Editing a nanobody against fluorescence recovery protein

The target is fluorescence recovery protein, which helps cyanobacteria switch off photoprotection. The site is a mostly helical surface and a neighbouring loop, with aromatic side chains set among charged and polar ones.

Target sequence: MDVQQVETGNEGIENGWSLEEQAIARKVFDLAYEREIAGLMRWVNEQAGSITQVDDMWRLHDFLSAKRHDLDGKYDFRYPFLVMVFAQLVKEDWLKIPELEGLDPSKRAKISALSKM

Starting nanobody sequence: EVQLVESGGGLVQPGGSLTLSCAASGSGIYVNGDAWYRQAPGKKRELVAGINFFGNTNYMDSVKGRFTISRDNAKNSVYLQMNSLRAEDTAVYYCAAKYFTVSEESGDYWGQGTLVTVSS

Folding the sequences together gives this model.
């Protein structure tokens, strides 16, 4: 019946990401985000305890404003950009290469190479 | 991975000056603050100078007025300007920093140290 099921037709492929790869990508993307936010929150709590002047508050505000912009741009879950996103997250140690197990070996190799640039 | 590399140590005569540098490598890190410590032979490591995120500094009493800690965020570097050096300033100087990383552990990271010898 389905003799013509296309050899290249994995249902649900997005820009070369299979359904299995999509699930792994979401999982590790969210894991990296959780890690970075937890680190940022711990850091903010420590700095808040060291505020002694009003200018310290403005410096913390300025840092957080810039950081929010950076995080919004970095955590870009669109499939054409995900290899580069994961490379940056590995470079920054928010993800480890073994956590990408299940992605196609060529994607993992590319992520690893880009994370070292 | 965060790595700290000190430089600028050496032999200097009493009354002389040296600038120590500490370069941090790594990205995606949150710096809490930086400090310089020193350890002379047979003595405990002691805090020399510290600088926090806001730029507030603190110094041990014996170096106040002679040493200045500063930070260049663009170069990811911390400096210790040491003036009016004395024989008792002879020690290995270490930079230290506290960072948050993926491991959830904030920790003190240490350089390998740079030797400062103040001698005629």
């Amino acid at each position: 019946m389905d003799v013509q099921q296309v050899e290249t037709g994995n249902e649900g492929i997005e820009n070369g990401w299979s359904l299995e790869e999509q699930a792994i990508a979401r999982k590790v993307f969210d894991l990296a985000y959780e890690r970075e936010i937890a680190g940022l929150m711990r850091w903010v709590n420590e700095q808040a305890g060291s505020i002694t002047q009003v200018d310290d508050m403005w410096r913390l505000h300025d840092f957080l404003s810039a950081k929010r912009h950076d995080l919004d741009g970095k955590y870009d879950f669109r499939y054409p950009f995900l290899v580069m996103v994961f490379a940056q997250l590995v470079k920054e140690d928010w993800l480890k290469i073994p956590e990408l197990e299940g992605l196609d070996p060529s994607k993992r190799a590319k992520i690893s190479a880009l994370s070292k640039m | 991975e965060v790595q700290l590399v000190e430089s600028g140590g050496g032999l200097v005569q009493p009354g002389g000056s040296l600038t120590l540098s500490c370069a941090a490598s790594g990205s995606g890190i949150y710096v809490n603050g930086d400090a310089w410590y020193r350890q002379a032979p047979g003595k405990k490591r002691e805090l020399v100078a510290g600088i926090n995120f806001f730029g507030n500094t603190n110094y041990m009493d014996s170096v106040k007025g002679r040493f200045t800690i500063s930070r260049d965020n663009a170069k990811n570097s911390v400096y210790l300007q040491m003036n009016s050096l004395r024989a008792e300033d002879t020690a290995v100087y270490y930079c230290a920093a506290k960072y948050f990383t993926v491991s959830e552990e904030s920790g003190d990271y240490w350089g390998q140290g740079t030797l400062v010898t103040v001698s005629s």

All structures and binding outcomes here are computed predictions, and none comes from an experiment. Residues are numbered sequentially along each chain, not by an antibody scheme. Every edit is in the binder's recognition loops, CDR1 to CDR3. Each mutant is made from and compared with the working design, the best so far, which at first is the starting nanobody.

Mutant 1. What happens with S27T in CDR1 and N52T in CDR2? Prediction: The pair is predicted to diminish binding. Binder S27 rests against target E92, while binder N52 only grazes target S50. The mutant cannot be placed reliably on the target, and these light contacts do not explain the loss.

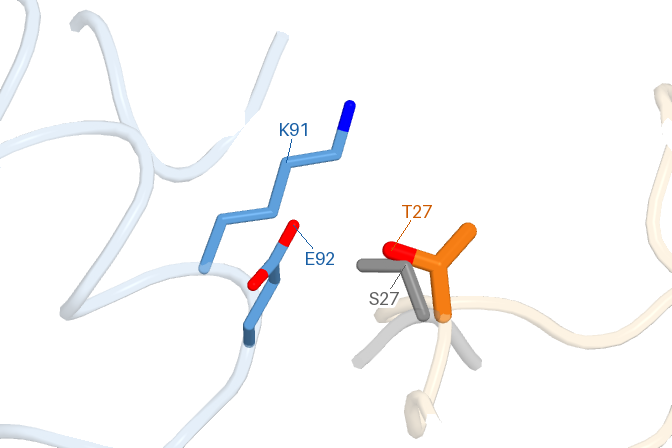
S27T is shown near target K91 and E92, with the old side chain gray, the new one orange and target residues blue. Only one of the repeated predictions is pictured each time, with dashes for its possible hydrogen bonds; some don't hold up in repeat predictions, and the text doesn't count them.

Mutant 2. How do the CDR2 edits F53Y and G55T fare? Prediction: They bring a large predicted loss. Binder F53 lies against target W43 and F63, and binder G55 brushes target R59. No dependable pose emerges afterward. A hydroxyl may be unwelcome among those rings, or threonine may crowd a spot suited to glycine.

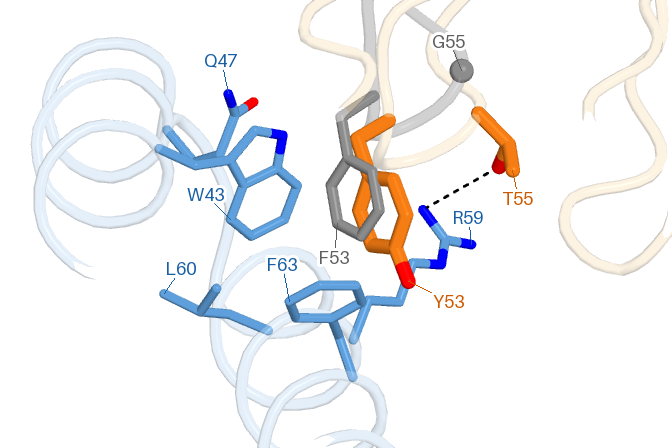
F53Y and G55T are shown with target W43, R59 and F63.

Mutant 3. What if CDR2 takes two glutamates, G55E and N56E? Prediction: This is a far poorer predicted binder. The original residues sit at the edge of contact, G55 by target R59 and N56 by target T52, Q53 and D56. Repulsion from target D56 is plausible, but the mutant's placement is too uncertain to confirm it.

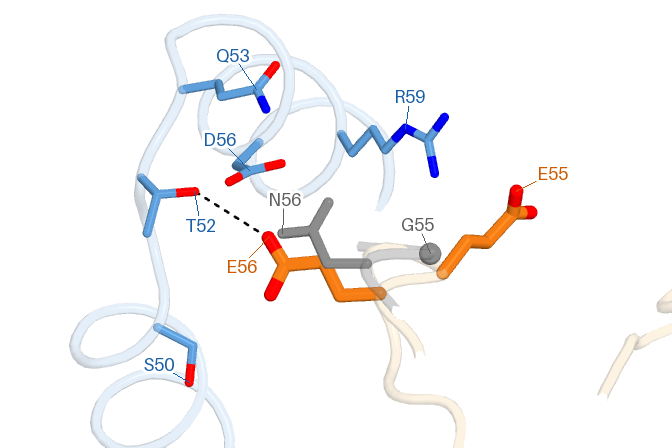
G55E and N56E appear beside target Q53, D56 and R59.

Mutant 4. What comes of G28I in CDR1 with V102A in CDR3? Prediction: The mutant outperforms in silico and becomes the working design. Alanine keeps valine's contacts with target D93 and W94 but gives up R35, while the isoleucine finds no lasting partner. Elsewhere, binder N56 gains hydrogen bonds to target Q53 and D56, as binder Y30 and N32 lose some contacts. The benefit may come from a subtle reseating, and neither edit can be credited alone.

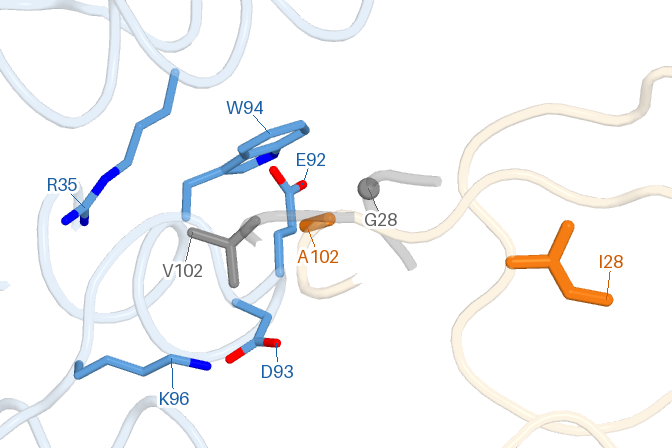
V102A and G28I are drawn with target R35, E92, D93 and W94.

Mutant 5. How does the design respond to F53T and S103G? Prediction: The modelled interaction gets much weaker, with no trustworthy pose. Threonine removes the ring that meets target W43 and F63, whereas binder S103 only skims target D93 and K96. The missing ring is the likelier cause, though glycine could also loosen CDR3.

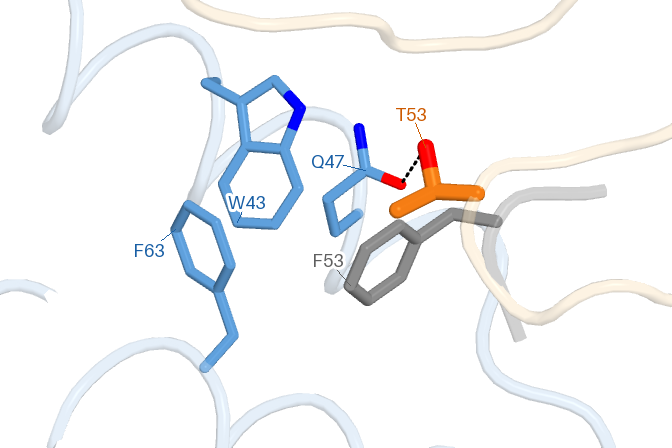
F53T is shown among target W43, Q47 and F63.

Mutant 6. What about aliphatic side chains in CDR2, through F53I and F54L? Prediction: The mutant underperforms badly in silico, and its position is unresolved. Binder F54 normally spreads across target Q47, S50, I51, D56, R59 and L60, next to the patch that binder F53 covers. Both replacements are hydrophobic, which suggests that ring size or flatness matters at one or both positions.

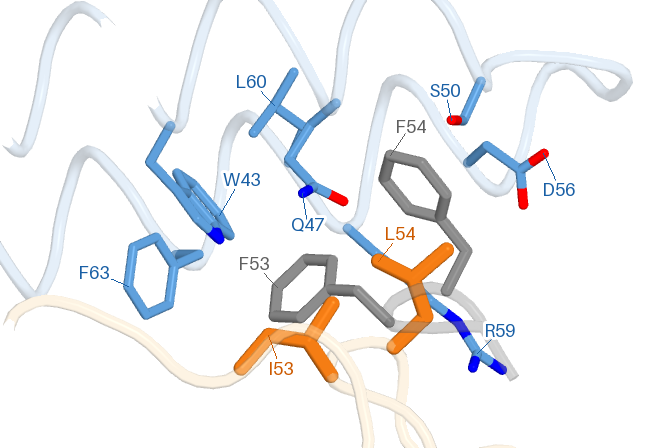
F53I and F54L appear with target W43, Q47, R59 and F63.

Mutant 7. What do V31N in CDR1 and N56K in CDR2 do? Prediction: Predicted binding is essentially unchanged, so the working design stays. Position 31 still hydrogen-bonds to target W43 through its backbone, which needs no particular side chain. Lysine trades asparagine's bonds to target Q53 and D56 for a salt bridge with D56 and hydrogen bonds to T52 and the S50 backbone, apparently an even exchange.

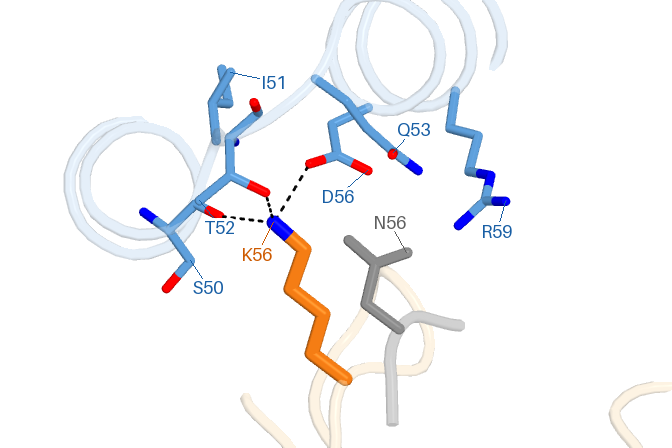
N56K is drawn beside target S50, T52, Q53 and D56.

Mutant 8. Where do the CDR3 edits F100Y and E105G lead? Prediction: They are predicted to boost binding, and both are carried forward. Tyrosine keeps the ring against target G39 and W43 and now hydrogen-bonds to R42. Position 105 has no stable contact before or after, but binder S106 gains a hydrogen bond to target E46, as does binder N56 to target R59. Removing the glutamate may ease the approach to acidic E46, although the edits' effects cannot be separated.

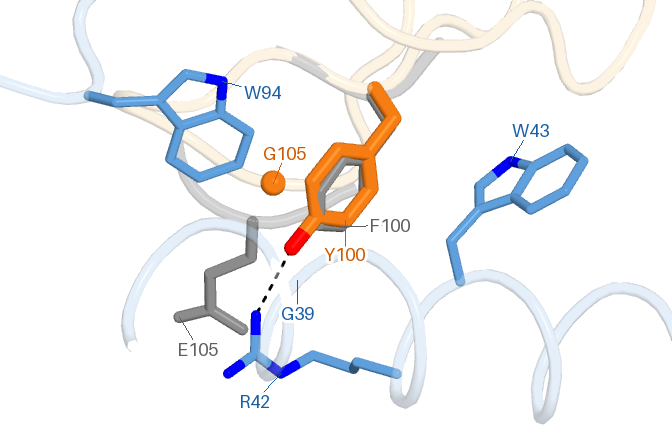
F100Y and E105G are shown with target G39, R42, W43 and W94.

Mutant 9. What is the effect of N32L with F54Y? Prediction: The result is a steep predicted loss. Leucine replaces a hydrogen bond to target W43 with nonpolar contact against W43 and E46. Tyrosine keeps the ring's neighbours but bonds to the backbone of target Q47, and the position's backbone bond to target R59 disappears. Binder N56 also lets go of R59, and binder Y100 of W43, so small displacements may spread across the interface.

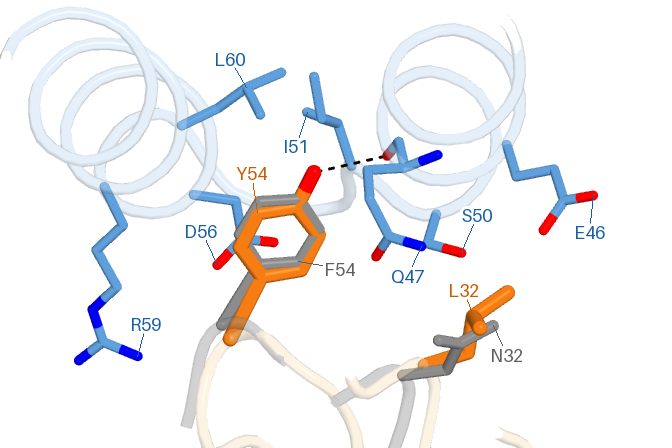
F54Y and N32L appear with target E46, Q47, S50 and R59.

Mutant 10. How do Y30F and F54E compare with the working design? Prediction: They make a much poorer predicted binder, with no reliable placement. Binder Y30 nestles among target L40, W43, F63 and K67, and its edit removes only a hydroxyl. F54E seems the harsher change, replacing a broad ring with a negative charge near target D56.

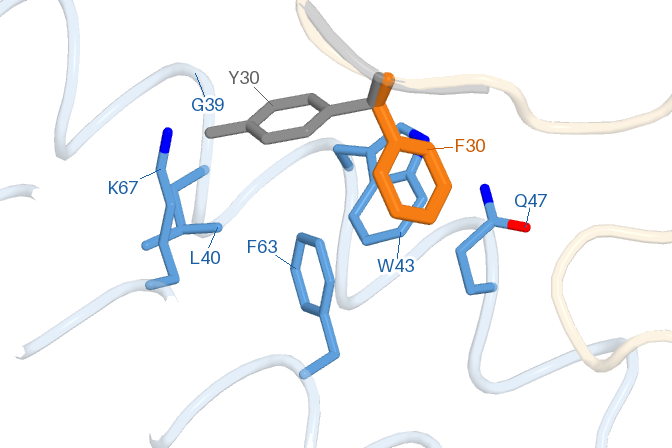
Y30F is laid onto the earlier design's pose, beside target L40, W43, F63 and K67.

Mutant 11. What follows from Y30L and N52T? Prediction: The modelled interaction gets weaker. Leucine still reaches target L40, W43 and F63 but not K67, and position 52 loses its faint contact with target S50. Hydrogen bonds elsewhere rearrange, and the one from binder S106 to target E46 is lost. Leucine may be an incomplete substitute for the ring, though N52T, also present in mutant 1, could contribute.

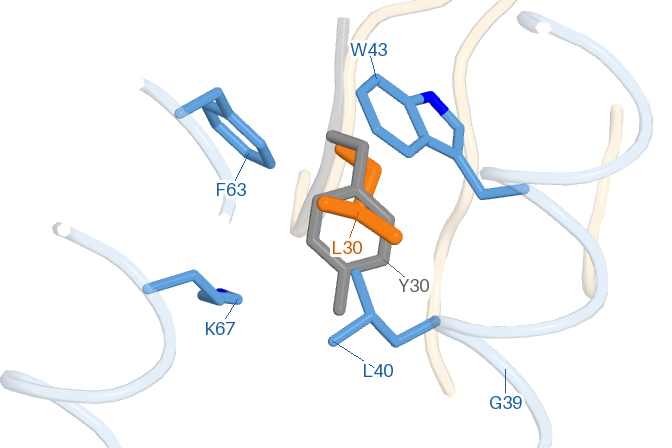
Y30L is shown with target L40, W43, F63 and K67.

Mutant 12. What if Y30K is combined with A102Y? Prediction: The combination is predicted to diminish binding sharply. Lysine holds none of the old tyrosine's contacts, and the binder shifts on the target. The new Y102 leans on target R35 and W94, with a backbone hydrogen bond to R42. That seems too little to repay leaving the hydrophobic patch around target W43, and its bulk may itself encourage the shift.

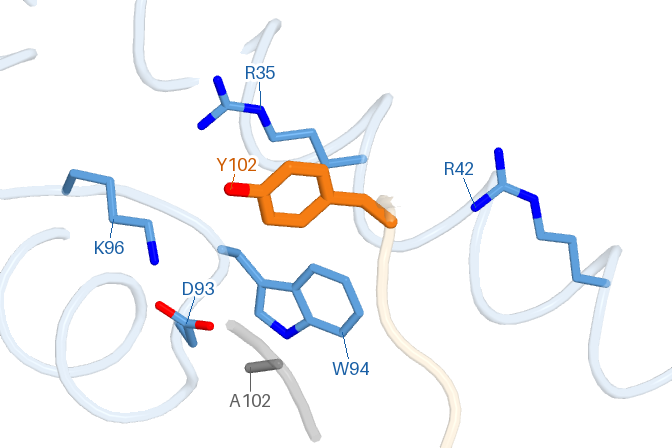
A102Y appears near target R35, R42 and W94, with the old binder laid onto the new pose.

Mutant 13. How do the larger side chains of S27K and F53W perform? Prediction: The mutant comes out about level in silico and is not adopted. Lysine keeps the hydrogen bond to the backbone of target K91 and adds a salt bridge with D93. Tryptophan retains target W43 and F63 and extends to R59 and L60. A bigger ring appears to fit, but losses elsewhere, including binder I29 against target E92, may cancel the additions.

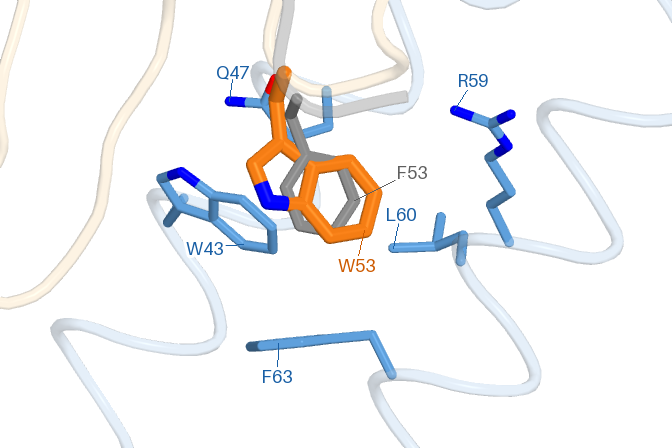
F53W is drawn among target W43, R59, L60 and F63.

Mutant 14. What becomes of the design with F54P and N56V? Prediction: It suffers a major predicted loss, and no convincing complex forms. Proline removes the ring lying between target Q47 and R59 and constrains the backbone. Valine cannot make asparagine's side-chain hydrogen bonds to target Q53, D56 and R59. Either change could undo the hold of CDR2.

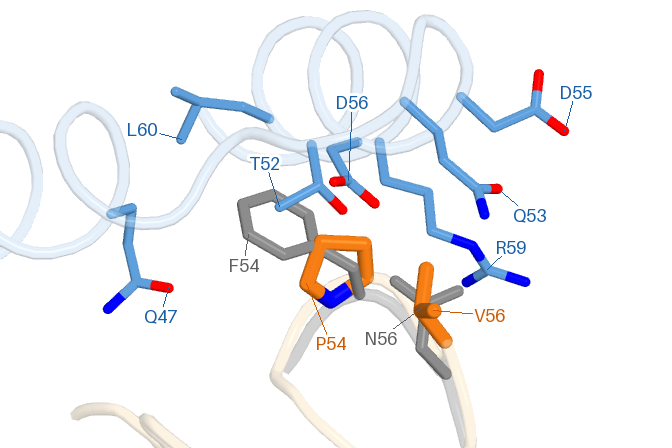
F54P and N56V are shown with target Q47, Q53, D56 and R59.

Mutant 15. What does S27T do alongside Y100F? Prediction: The pair gives a predicted gain and enters the working design. Threonine settles against target E92 in place of serine's hydrogen bond to the K91 backbone. Phenylalanine stays on target G39 and W43 and meets R42 through packing, so the tyrosine hydroxyl looks dispensable. The contacts do not clearly explain the gain, and S27T also features in the loss of mutant 1, so context seems to matter.

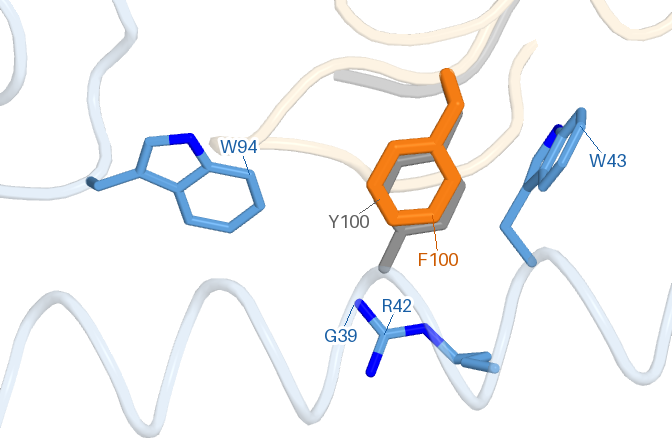
Y100F appears beside target G39, R42, W43 and W94.

Mutant 16. How does T27S with F54N turn out? Prediction: It underperforms by a wide margin in silico. Serine keeps target E92 and regains the bond to the K91 backbone. Asparagine hydrogen-bonds to target D56 and, through its backbone, to R59, but abandons Q47, S50 and I51. These polar bonds probably cannot replace the surface that the ring buries.

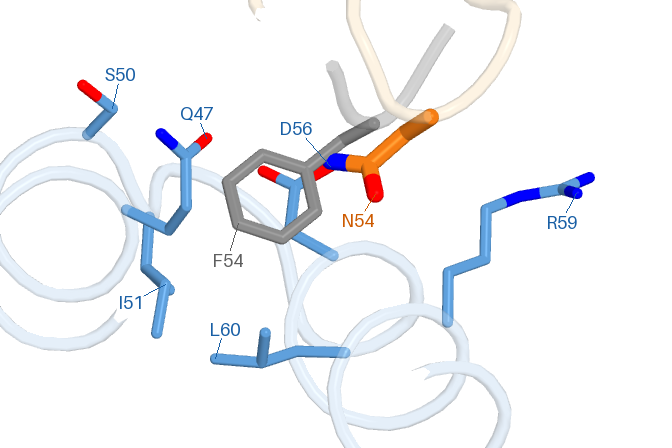
F54N is shown with target Q47, S50, I51, D56 and R59.

Mutant 17. What results from N56D and A102V? Prediction: The modelled interaction becomes far weaker, leaving the pose uncertain. Binder N56 hydrogen-bonds to target Q53 and D56, so aspartate removes a donor and sets acid against acid. Valine, beside target D93 and W94, is compatible with a defined pose in the starting design, making the new charge the stronger suspect.

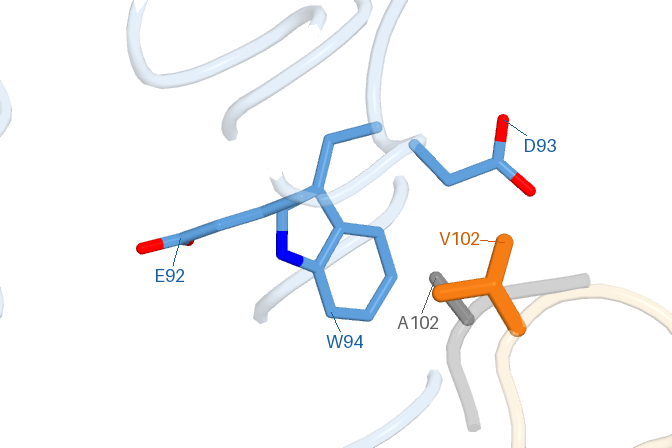
A102V is drawn next to target E92, D93 and W94.

Mutant 18. What happens when F53S and F100D introduce small polar residues? Prediction: The edits are predicted to diminish binding greatly. Serine hydrogen-bonds to target Q47 but no longer covers W43 and F63. Aspartate loses the ring's contacts with target G39, R42 and W43 and lies near the negative E46. Lost aromatic packing and charge repulsion probably both contribute.

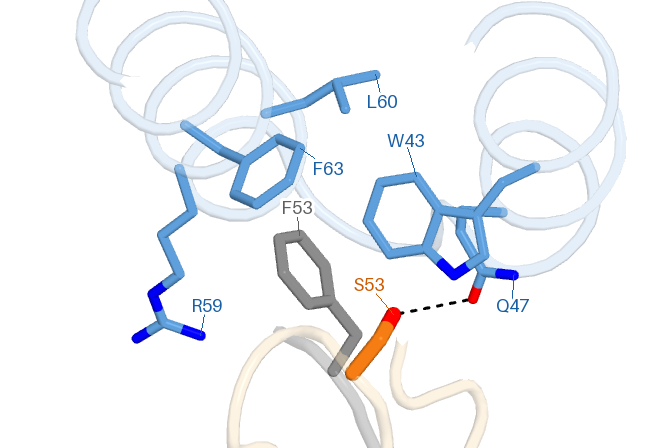
F53S appears with target W43, Q47 and F63.

Mutant 19. How do F100T and S106D play out in CDR3? Prediction: The mutant is a far poorer predicted binder. Threonine scarcely reaches target W43 and loses G39 and R42. Aspartate forms a salt bridge with target R42, but it also puts a like charge beside E46, serine's former hydrogen-bond partner. The bridge apparently cannot offset those costs.

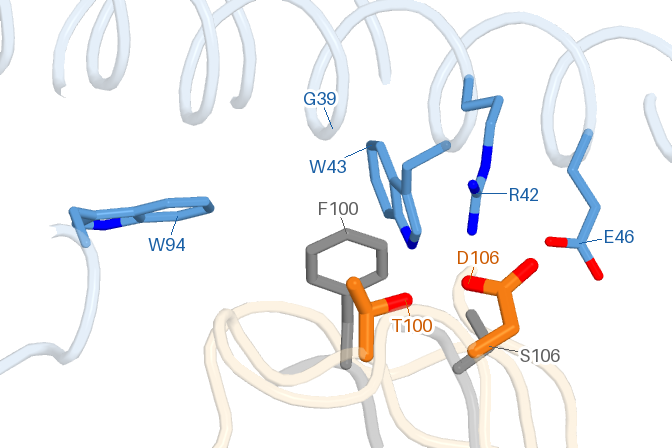
F100T and S106D are shown with target R42, W43 and E46.

The best design overall is mutant 15, which differs from the start by S27T, G28I, V102A and E105G. It is a far better predicted binder than the starting nanobody, and its interface is modelled with confidence.

Final sequence: EVQLVESGGGLVQPGGSLTLSCAASGTIIYVNGDAWYRQAPGKKRELVAGINFFGNTNYMDSVKGRFTISRDNAKNSVYLQMNSLRAEDTAVYYCAAKYFTASEGSGDYWGQGTLVTVSS

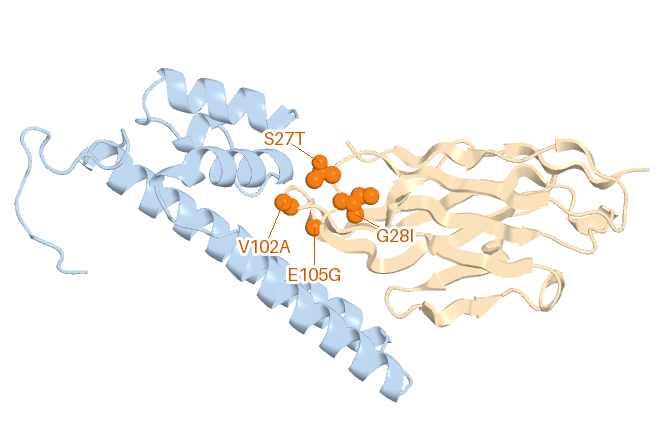
The whole final complex has the target in pale blue, the binder in pale orange and the side chains that differ from the start as orange spheres.

What does this target want from a binder? The predictions favor aromatic rings at binder positions 30, 53 and 100, gathered around target W43, plus phenylalanine at 54 against the surface from target Q47 to R59. Tyrosine is favored at 30. Position 53 accommodates phenylalanine or tryptophan, and 100 takes phenylalanine or tyrosine.

Around that core, the predictions favor a hydrogen-bond donor at binder 56, asparagine or perhaps lysine, facing target D56, and serine at 106 facing target E46. Binder T27, I29 and a small A102 cover the target loop at E92 to W94. Because edits come in pairs, these preferences remain inferences. The changes to avoid, on predicted grounds, are small, aliphatic or charged replacements for the core rings, tyrosine at 53 or 54, and acidic side chains near target E46 or D56.